Q: The target is the CMP/dCMP-type deaminase domain of Haemophilus influenzae cytidine deaminase: DHQDDLINQAILAANQSHCPYSNSPHGIAILFKNGDMVTGRYAENAAFNPSLPALQTALNFAYLNDKKLSDIERIVMAEKALKLSHKTMAETLLSTLTSVELEYYSL

The starting design is an 89-residue minibinder: HPLLDILQNGNKKDQANALQGIRDEIRAGKITDKELQKGLAKQSFKTTHLLFFGKISQKDKDKIDEIVDESANPSDAFIAFIQEKKRQQ

This is the structural model for those sequences.
Amino acid sequence: DHQDDLINQAILAANQSHCPYSNSPHGIAILFKNGDMVTGRYAENAAFNPSLPALQTALNFAYLNDKKLSDIERIVMAEKALKLSHKTMAETLLSTLTSVELEYYSL
Amino acid sequence: HPLLDILQNGNKKDQANALQGIRDEIRAGKITDKELQKGLAKQSFKTTHLLFFGKISQKDKDKIDEIVDESANPSDAFIAFIQEKKRQQ
Repeated sequence: DHQDDLINQAILAANQSHCPYSNSPHGIAILFKNGDMVTGRYAENAAFNPSLPALQTALNFAYLNDKKLSDIERIVMAEKALKLSHKTMAETLLSTLTSVELEYYSL
Repeated sequence: HPLLDILQNGNKKDQANALQGIRDEIRAGKITDKELQKGLAKQSFKTTHLLFFGKISQKDKDKIDEIVDESANPSDAFIAFIQEKKRQQ
């Protein structure tokens, strides 16, 4: 799993998640058409709401680095879904606003 | 909280640096205050709205605040809000 740098960055972000209650880390890496990249880490709180999904954080960094949705080439999620999974939520949000499909890597 | 103030009021470069710092503080277990966590979520959804639509009205900001303050599942409520706005385009 070290052959694809974007997958490796999503895994690194997942390993940096704050998930003391679910133990279900996930991370997002976004590759832009110009070669730039951002990542997002999952952060949860005791109530799980309002937790900070990794996708939200990665999208925030995209905006703050002056990216548009049309600049996105690939989006990868790495996730270890022990007690919960963010896959379906991420797919639902992305499919509403972009044609880029979520690439999913199970940890 | 100084990093949240920067996320709300700073330029994009300072906001990106503040967001990085917030991620580091969360991982270190330093952000446990519930109202701070809500403030971070509100700002995160507003920034995401800006990415999606290129602008954000005060009415949109107020709705996002309401979603975080009142919804049982703020992420699901935010997605529904975005879907409705897209439908109305």

Where do they meet?

A: Binder helices 2, 3 and 5 cover a largely hydrophobic surface that includes target Phe61, Tyr63, Leu64 and Leu97. Target Arg41, Asn60 and the loop around Pro50 offer polar partners. Every structure and binding outcome here is computed rather than measured.

Q: What does Gln20→Glu + Arg27→Leu + Lys86→Leu do?

A: It comes out far behind the start in the prediction. The original residues touch target Phe61, Gln16 and Thr96, respectively. The edited binder cannot be placed reliably, so contacts cannot explain the loss.

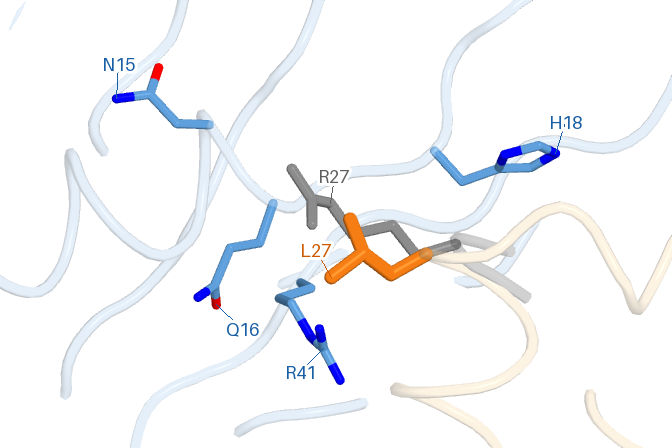
Arg27→Leu near target Gln16 and Arg41, with the old side chain gray, the new one orange and target residues blue. In every panel, a dashed line is a polar contact in that particular model; the text counts only contacts that most of the models share.

Q: And Lys12→Phe + Phe45→Thr?

A: The pair is predicted to impair binding severely, leaving no dependable pose. It removes a salt bridge to target Asp66 and an aromatic ring resting against target Gln56; either loss could matter.

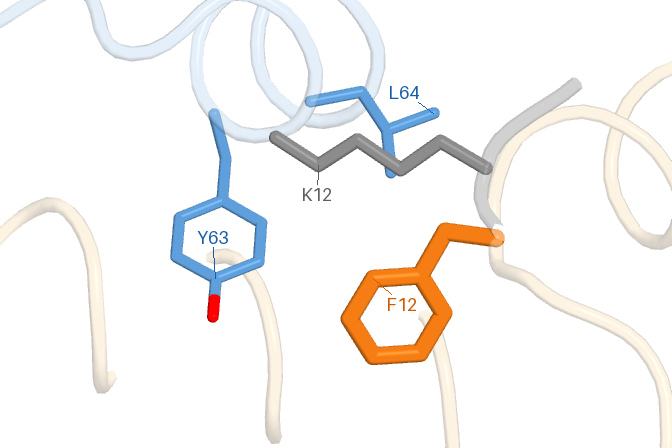
Lys12→Phe near target Tyr63 and Leu64, with the old binder overlaid on the new pose.

Q: What about Phe52→Ile + Ala72→Leu + Asn73→Tyr?

A: This falls far behind in the prediction, so the start remains the running best. Binder Phe52 originally sits among target leucines, while loop residues 72 and 73 lie by target Asn49. The new placement is too uncertain to show a cause.

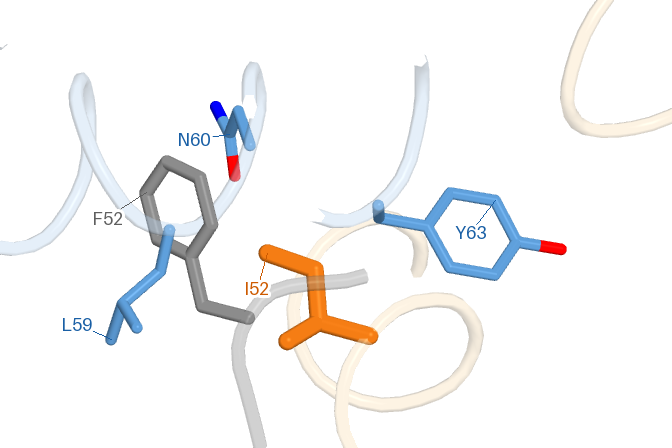
Phe52→Ile near target Leu59 and Tyr63, with the old binder overlaid on the new pose.

Q: How does Gln15→Ile + Arg23→Leu + Gln37→Ser fare?

A: It is predicted to improve binding and becomes the running best. On helix 2, Leu23 keeps arginine's packing against target Arg41, Thr57 and Phe61 without its positive charge, plausibly relieving repulsion. Binder Ser37 gains a hydrogen bond to target Asn45, and Ile15 stays against target Leu64. No edit can take sole credit.

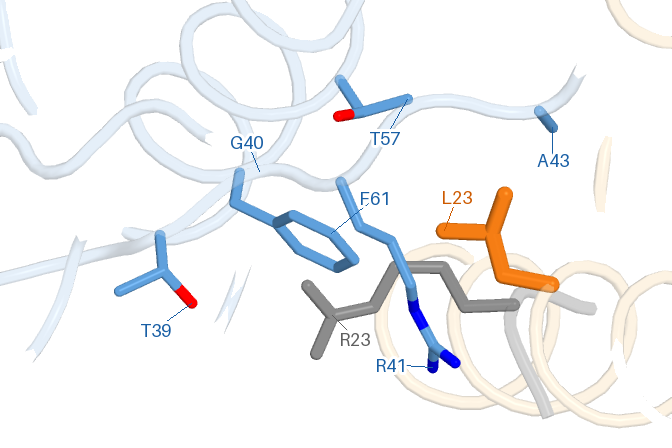
Arg23→Leu beside target Arg41, Thr57 and Phe61.

Q: What follows from Ser44→Ile + Thr48→Ile + Phe52→Ile?

A: The design comes out slightly behind in the prediction and is dropped. Helix 3 positions 44 and 48 trade hydrogen bonds to target Asn60 for nonpolar contact, and Ile52 reaches less of the target's leucine cluster. New bonds from binder Gln43 and Thr47 to that asparagine may partly compensate.

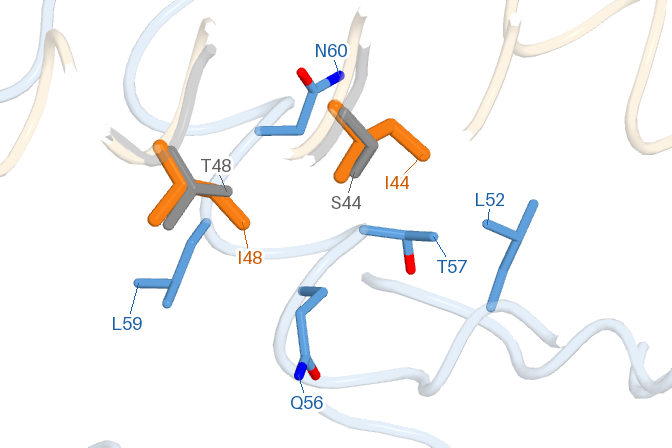
Ser44→Ile + Thr48→Ile beside target Gln56, Leu59 and Asn60.

Q: And Arg27→Tyr + Ser37→Met + Phe52→Met?

A: These are predicted to impair binding and are not kept. Binder Tyr27 bonds to the target backbone at Arg41 instead of Asn15 and Gln16. Binder Met37 exchanges a hydrogen bond for packing along the target loop, while Met52 loses target Leu59, Leu69 and Leu93. Their effects cannot be separated.

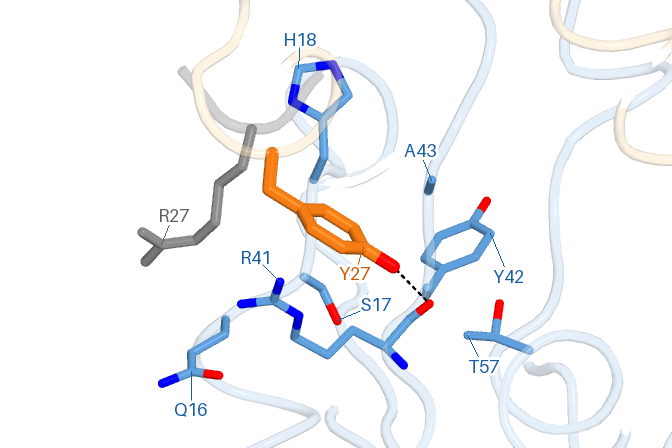
Arg27→Tyr near target Gln16, Arg41 and Ala43.

Q: What about Ile15→Gln + Ala41→Gln + Phe52→Ile?

A: It comes out ahead in the prediction, and all three edits carry forward. From helix 3, Gln41 hydrogen-bonds to the backbone of target Asn49 and Ser51, which alanine's methyl group cannot do. The restored Gln15 still meets target Leu64, and the smaller Ile52 retains target Leu69 and Leu97. The new bonds may help, but are not tested alone.

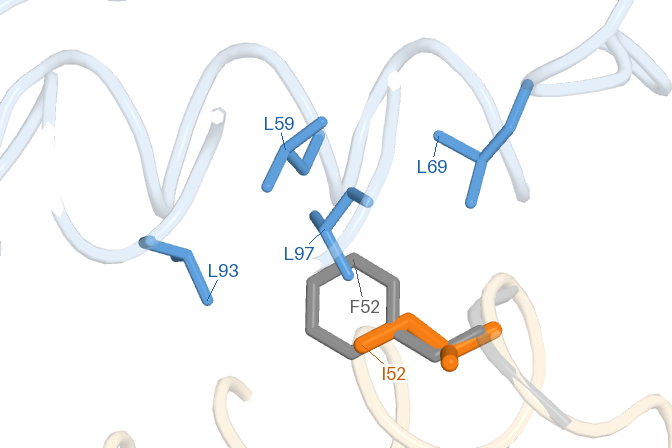
Phe52→Ile among target Leu59, Leu69, Leu93 and Leu97.

Q: How does Gln20→Asp + Arg27→Ala + Gln41→Ala compare?

A: Predicted binding is about the same, so the running best stands. Both alanines give up hydrogen bonds to the target backbone, while binder Asp20 forms a salt bridge with target Arg41. These changes may cancel, or each may matter little.

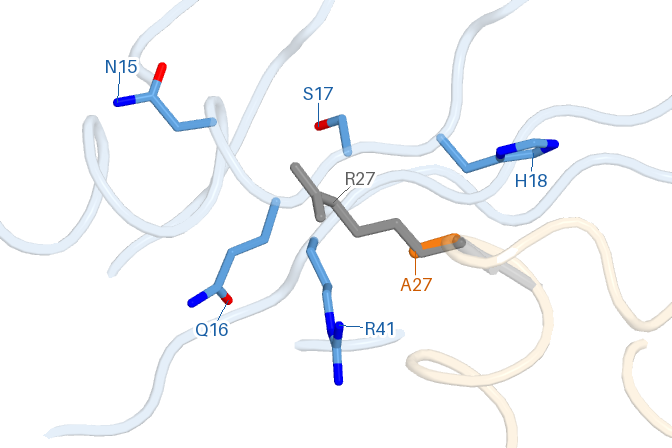
Arg27→Ala near target Asn15, Gln16 and Arg41.

Q: And Ala16→Glu + Arg27→Leu + Lys34→Glu?

A: Predicted binding is greatly impaired, and the design is set aside. The replaced residues meet target Leu64, Gln16 and Ala47, respectively. The binder becomes considerably more negative, but without a trustworthy pose the cause stays open.

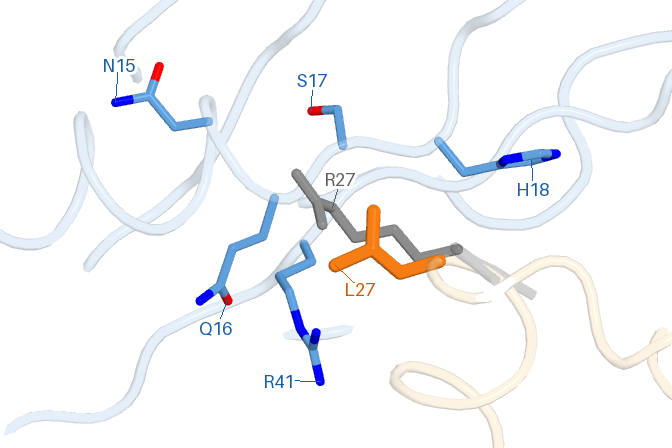
Arg27→Leu near target Asn15, Gln16 and His18.

Q: What happens with Lys34→Asp + Phe78→Thr + Ile79→Met?

A: It lands far behind the running best in the prediction. Binder position 34 loses target Ala47, and the pose shifts: helix 5 positions 78 and 79, formerly near target Gln56 and Leu93, now meet target Phe48. The original hydrophobic pair may help seat that helix.

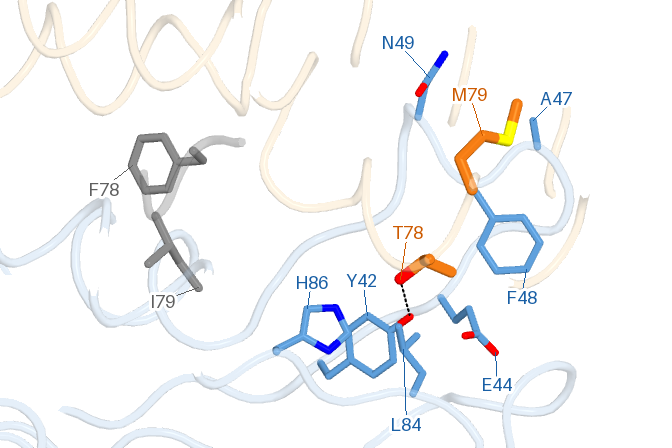
Phe78→Thr + Ile79→Met near target Tyr42, Phe48 and His86, with the old binder overlaid on the new pose.

Q: What about Ser44→Arg + Thr47→Leu?

A: This comes out behind in the prediction and is dropped. Binder Arg44 adds hydrogen bonds to target Pro53 and Thr57, and Leu47 reaches target Leu64. However, binder Leu23 loses target Arg41 and Thr57, suggesting that extra bulk on helix 3 disturbs the fit of helix 2.

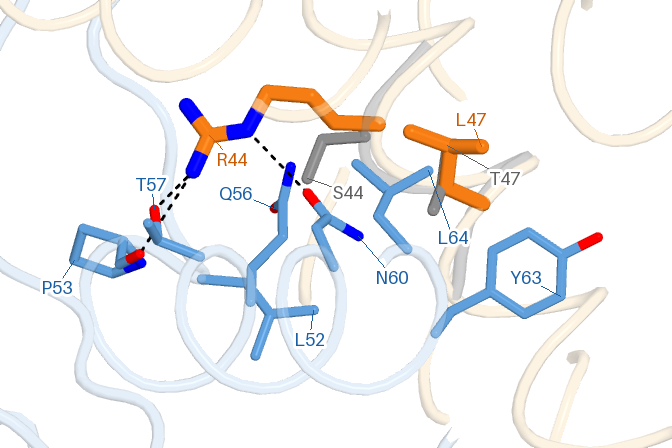
Ser44→Arg + Thr47→Leu beside target Pro53, Thr57, Asn60 and Leu64.

Q: And Thr47→Ile + Leu51→Phe + Lys86→Arg?

A: The prediction is essentially level, and none is kept. The new side chains add contact with target Leu64, Ala62 and Leu97, respectively, while binder Gln41 loses its bond to target Asn49. Covering more surface brings no evident benefit here.

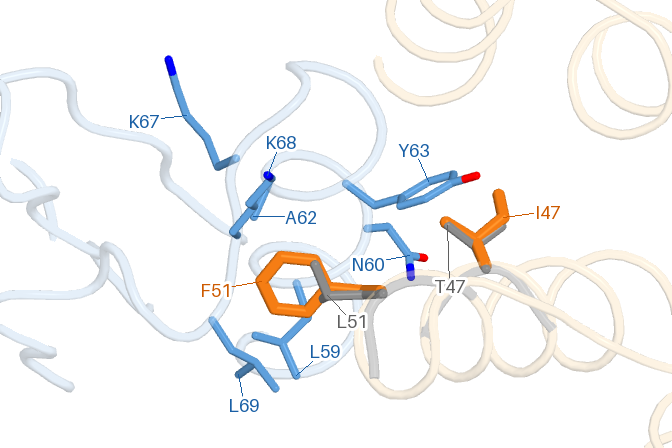
Thr47→Ile + Leu51→Phe beside target Leu59, Ala62 and Tyr63.

Q: What does Gln41→Ala + Ala72→Glu + Gln83→Lys do?

A: It roughly ties with the running best in the prediction and is not adopted. Binder positions 41 and 72 lose their hydrogen bonds to the target loop, and Lys83 lies against target Thr92 and Thr96 without glutamine's hydrogen bond. These bonds therefore seem dispensable in this setting.

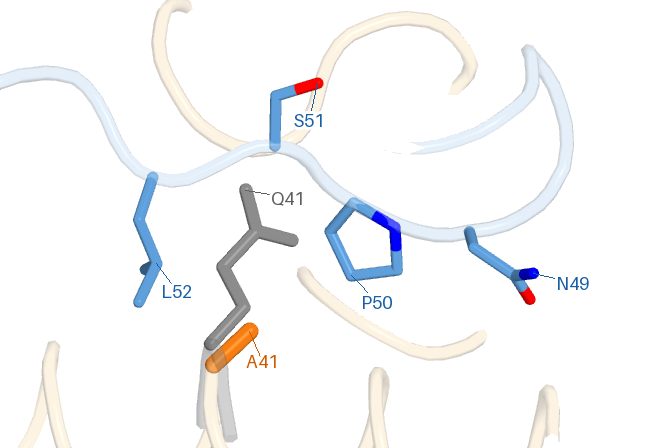
Gln41→Ala beside target Asn49, Pro50 and Ser51.

Q: How about Ala16→Lys + Arg27→Ala?

A: Predicted binding hardly changes, and the running best stays. Binder Lys16 extends to hydrogen-bond with target Asn65, perhaps offsetting the bonds that position 27 loses to the backbone of target Asn15 and Gln16.

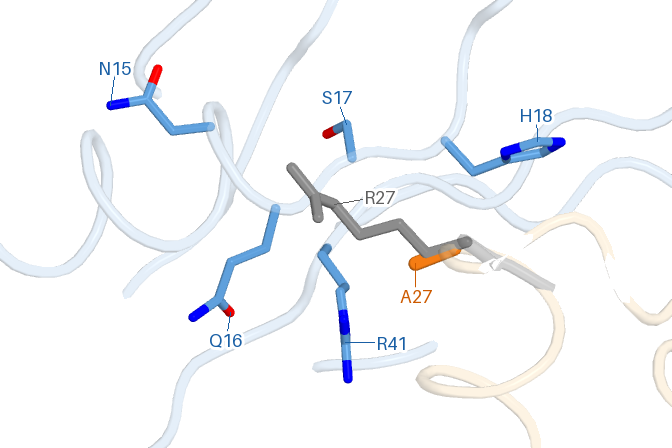
Arg27→Ala near target Asn15, Gln16 and His18.

Q: And Ser37→Met + Ser44→Val?

A: The pair is predicted to improve binding and gives the new running best. Binder Met37 lies against target Asn45 and Pro50 without serine's hydrogen bond. Binder Val44 nestles against target Gln56 and Asn60, keeping its backbone bond to the latter. Valine may fit where the bulkier isoleucine and arginine do not, though each comes with other edits.

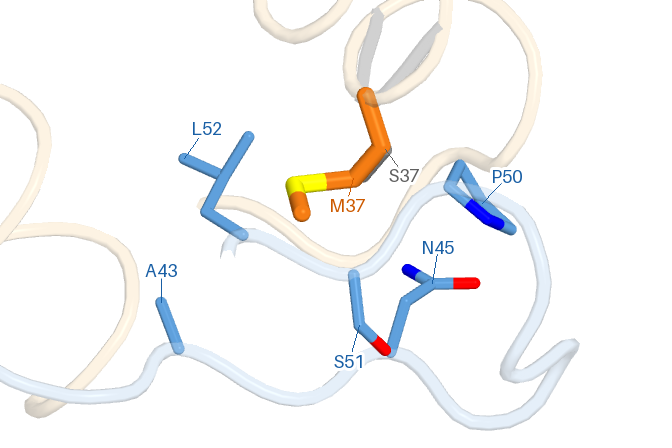
Ser37→Met beside target Asn45, Pro50 and Leu52.

Q: What comes of Leu23→Gly + Ala72→Gln?

A: It comes out about even in the prediction and is not carried forward. Binder Gln72 preserves the backbone bond to target Asn49, while Gly23 gives up leucine's packing and only grazes target Arg41. This suggests that avoiding arginine at binder position 23 matters more than having leucine.

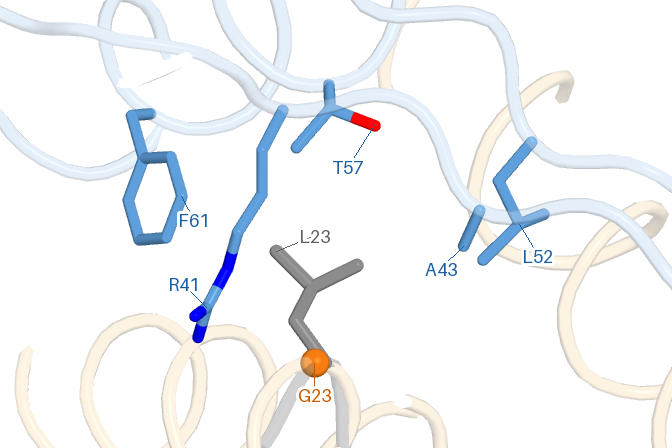
Leu23→Gly near target Arg41, Thr57 and Phe61.

Q: Which design is best overall?

A: The one carrying Arg23→Leu + Gln37→Met + Ala41→Gln + Ser44→Val + Phe52→Ile. It comes out far ahead of the start in the prediction, with a confidently modelled interface: HPLLDILQNGNKKDQANALQGILDEIRAGKITDKELMKGLQKQVFKTTHLLIFGKISQKDKDKIDEIVDESANPSDAFIAFIQEKKRQQ

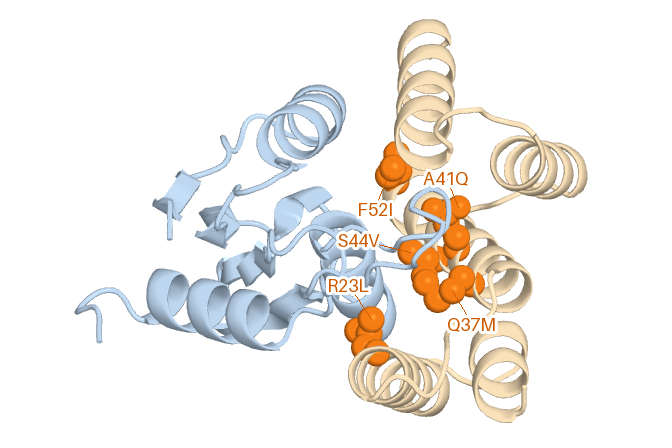
The final complex, with the target pale blue, the binder pale orange and side chains that differ from the start as orange spheres.

Q: What does this target want from a binder?

A: The predictions favor a largely nonpolar face with polar contacts around it. In the best design, binder Leu19 covers target Phe61, Leu50 and Leu51 meet target Tyr63, and Ile52 and Ile79 reach target Leu97 and Leu93. Binder Lys12 and Asp24 pair with target Asp66 and Arg41, and binder Thr48 hydrogen-bonds to target Gln56 and Asn60.

Among edited binder positions, they favor an uncharged residue at 23 and methionine at 37 together with compact valine at 44. Glutamine at 41 suits the target loop, although alanine is tolerated there and at 27.

They disfavor the combinations that put bulky residues at 44, place leucine or tyrosine at 27, make 34 acidic, or replace Lys12 and Phe45 or Phe78 and Ile79. Because every design changes several residues, these preferences remain inferences.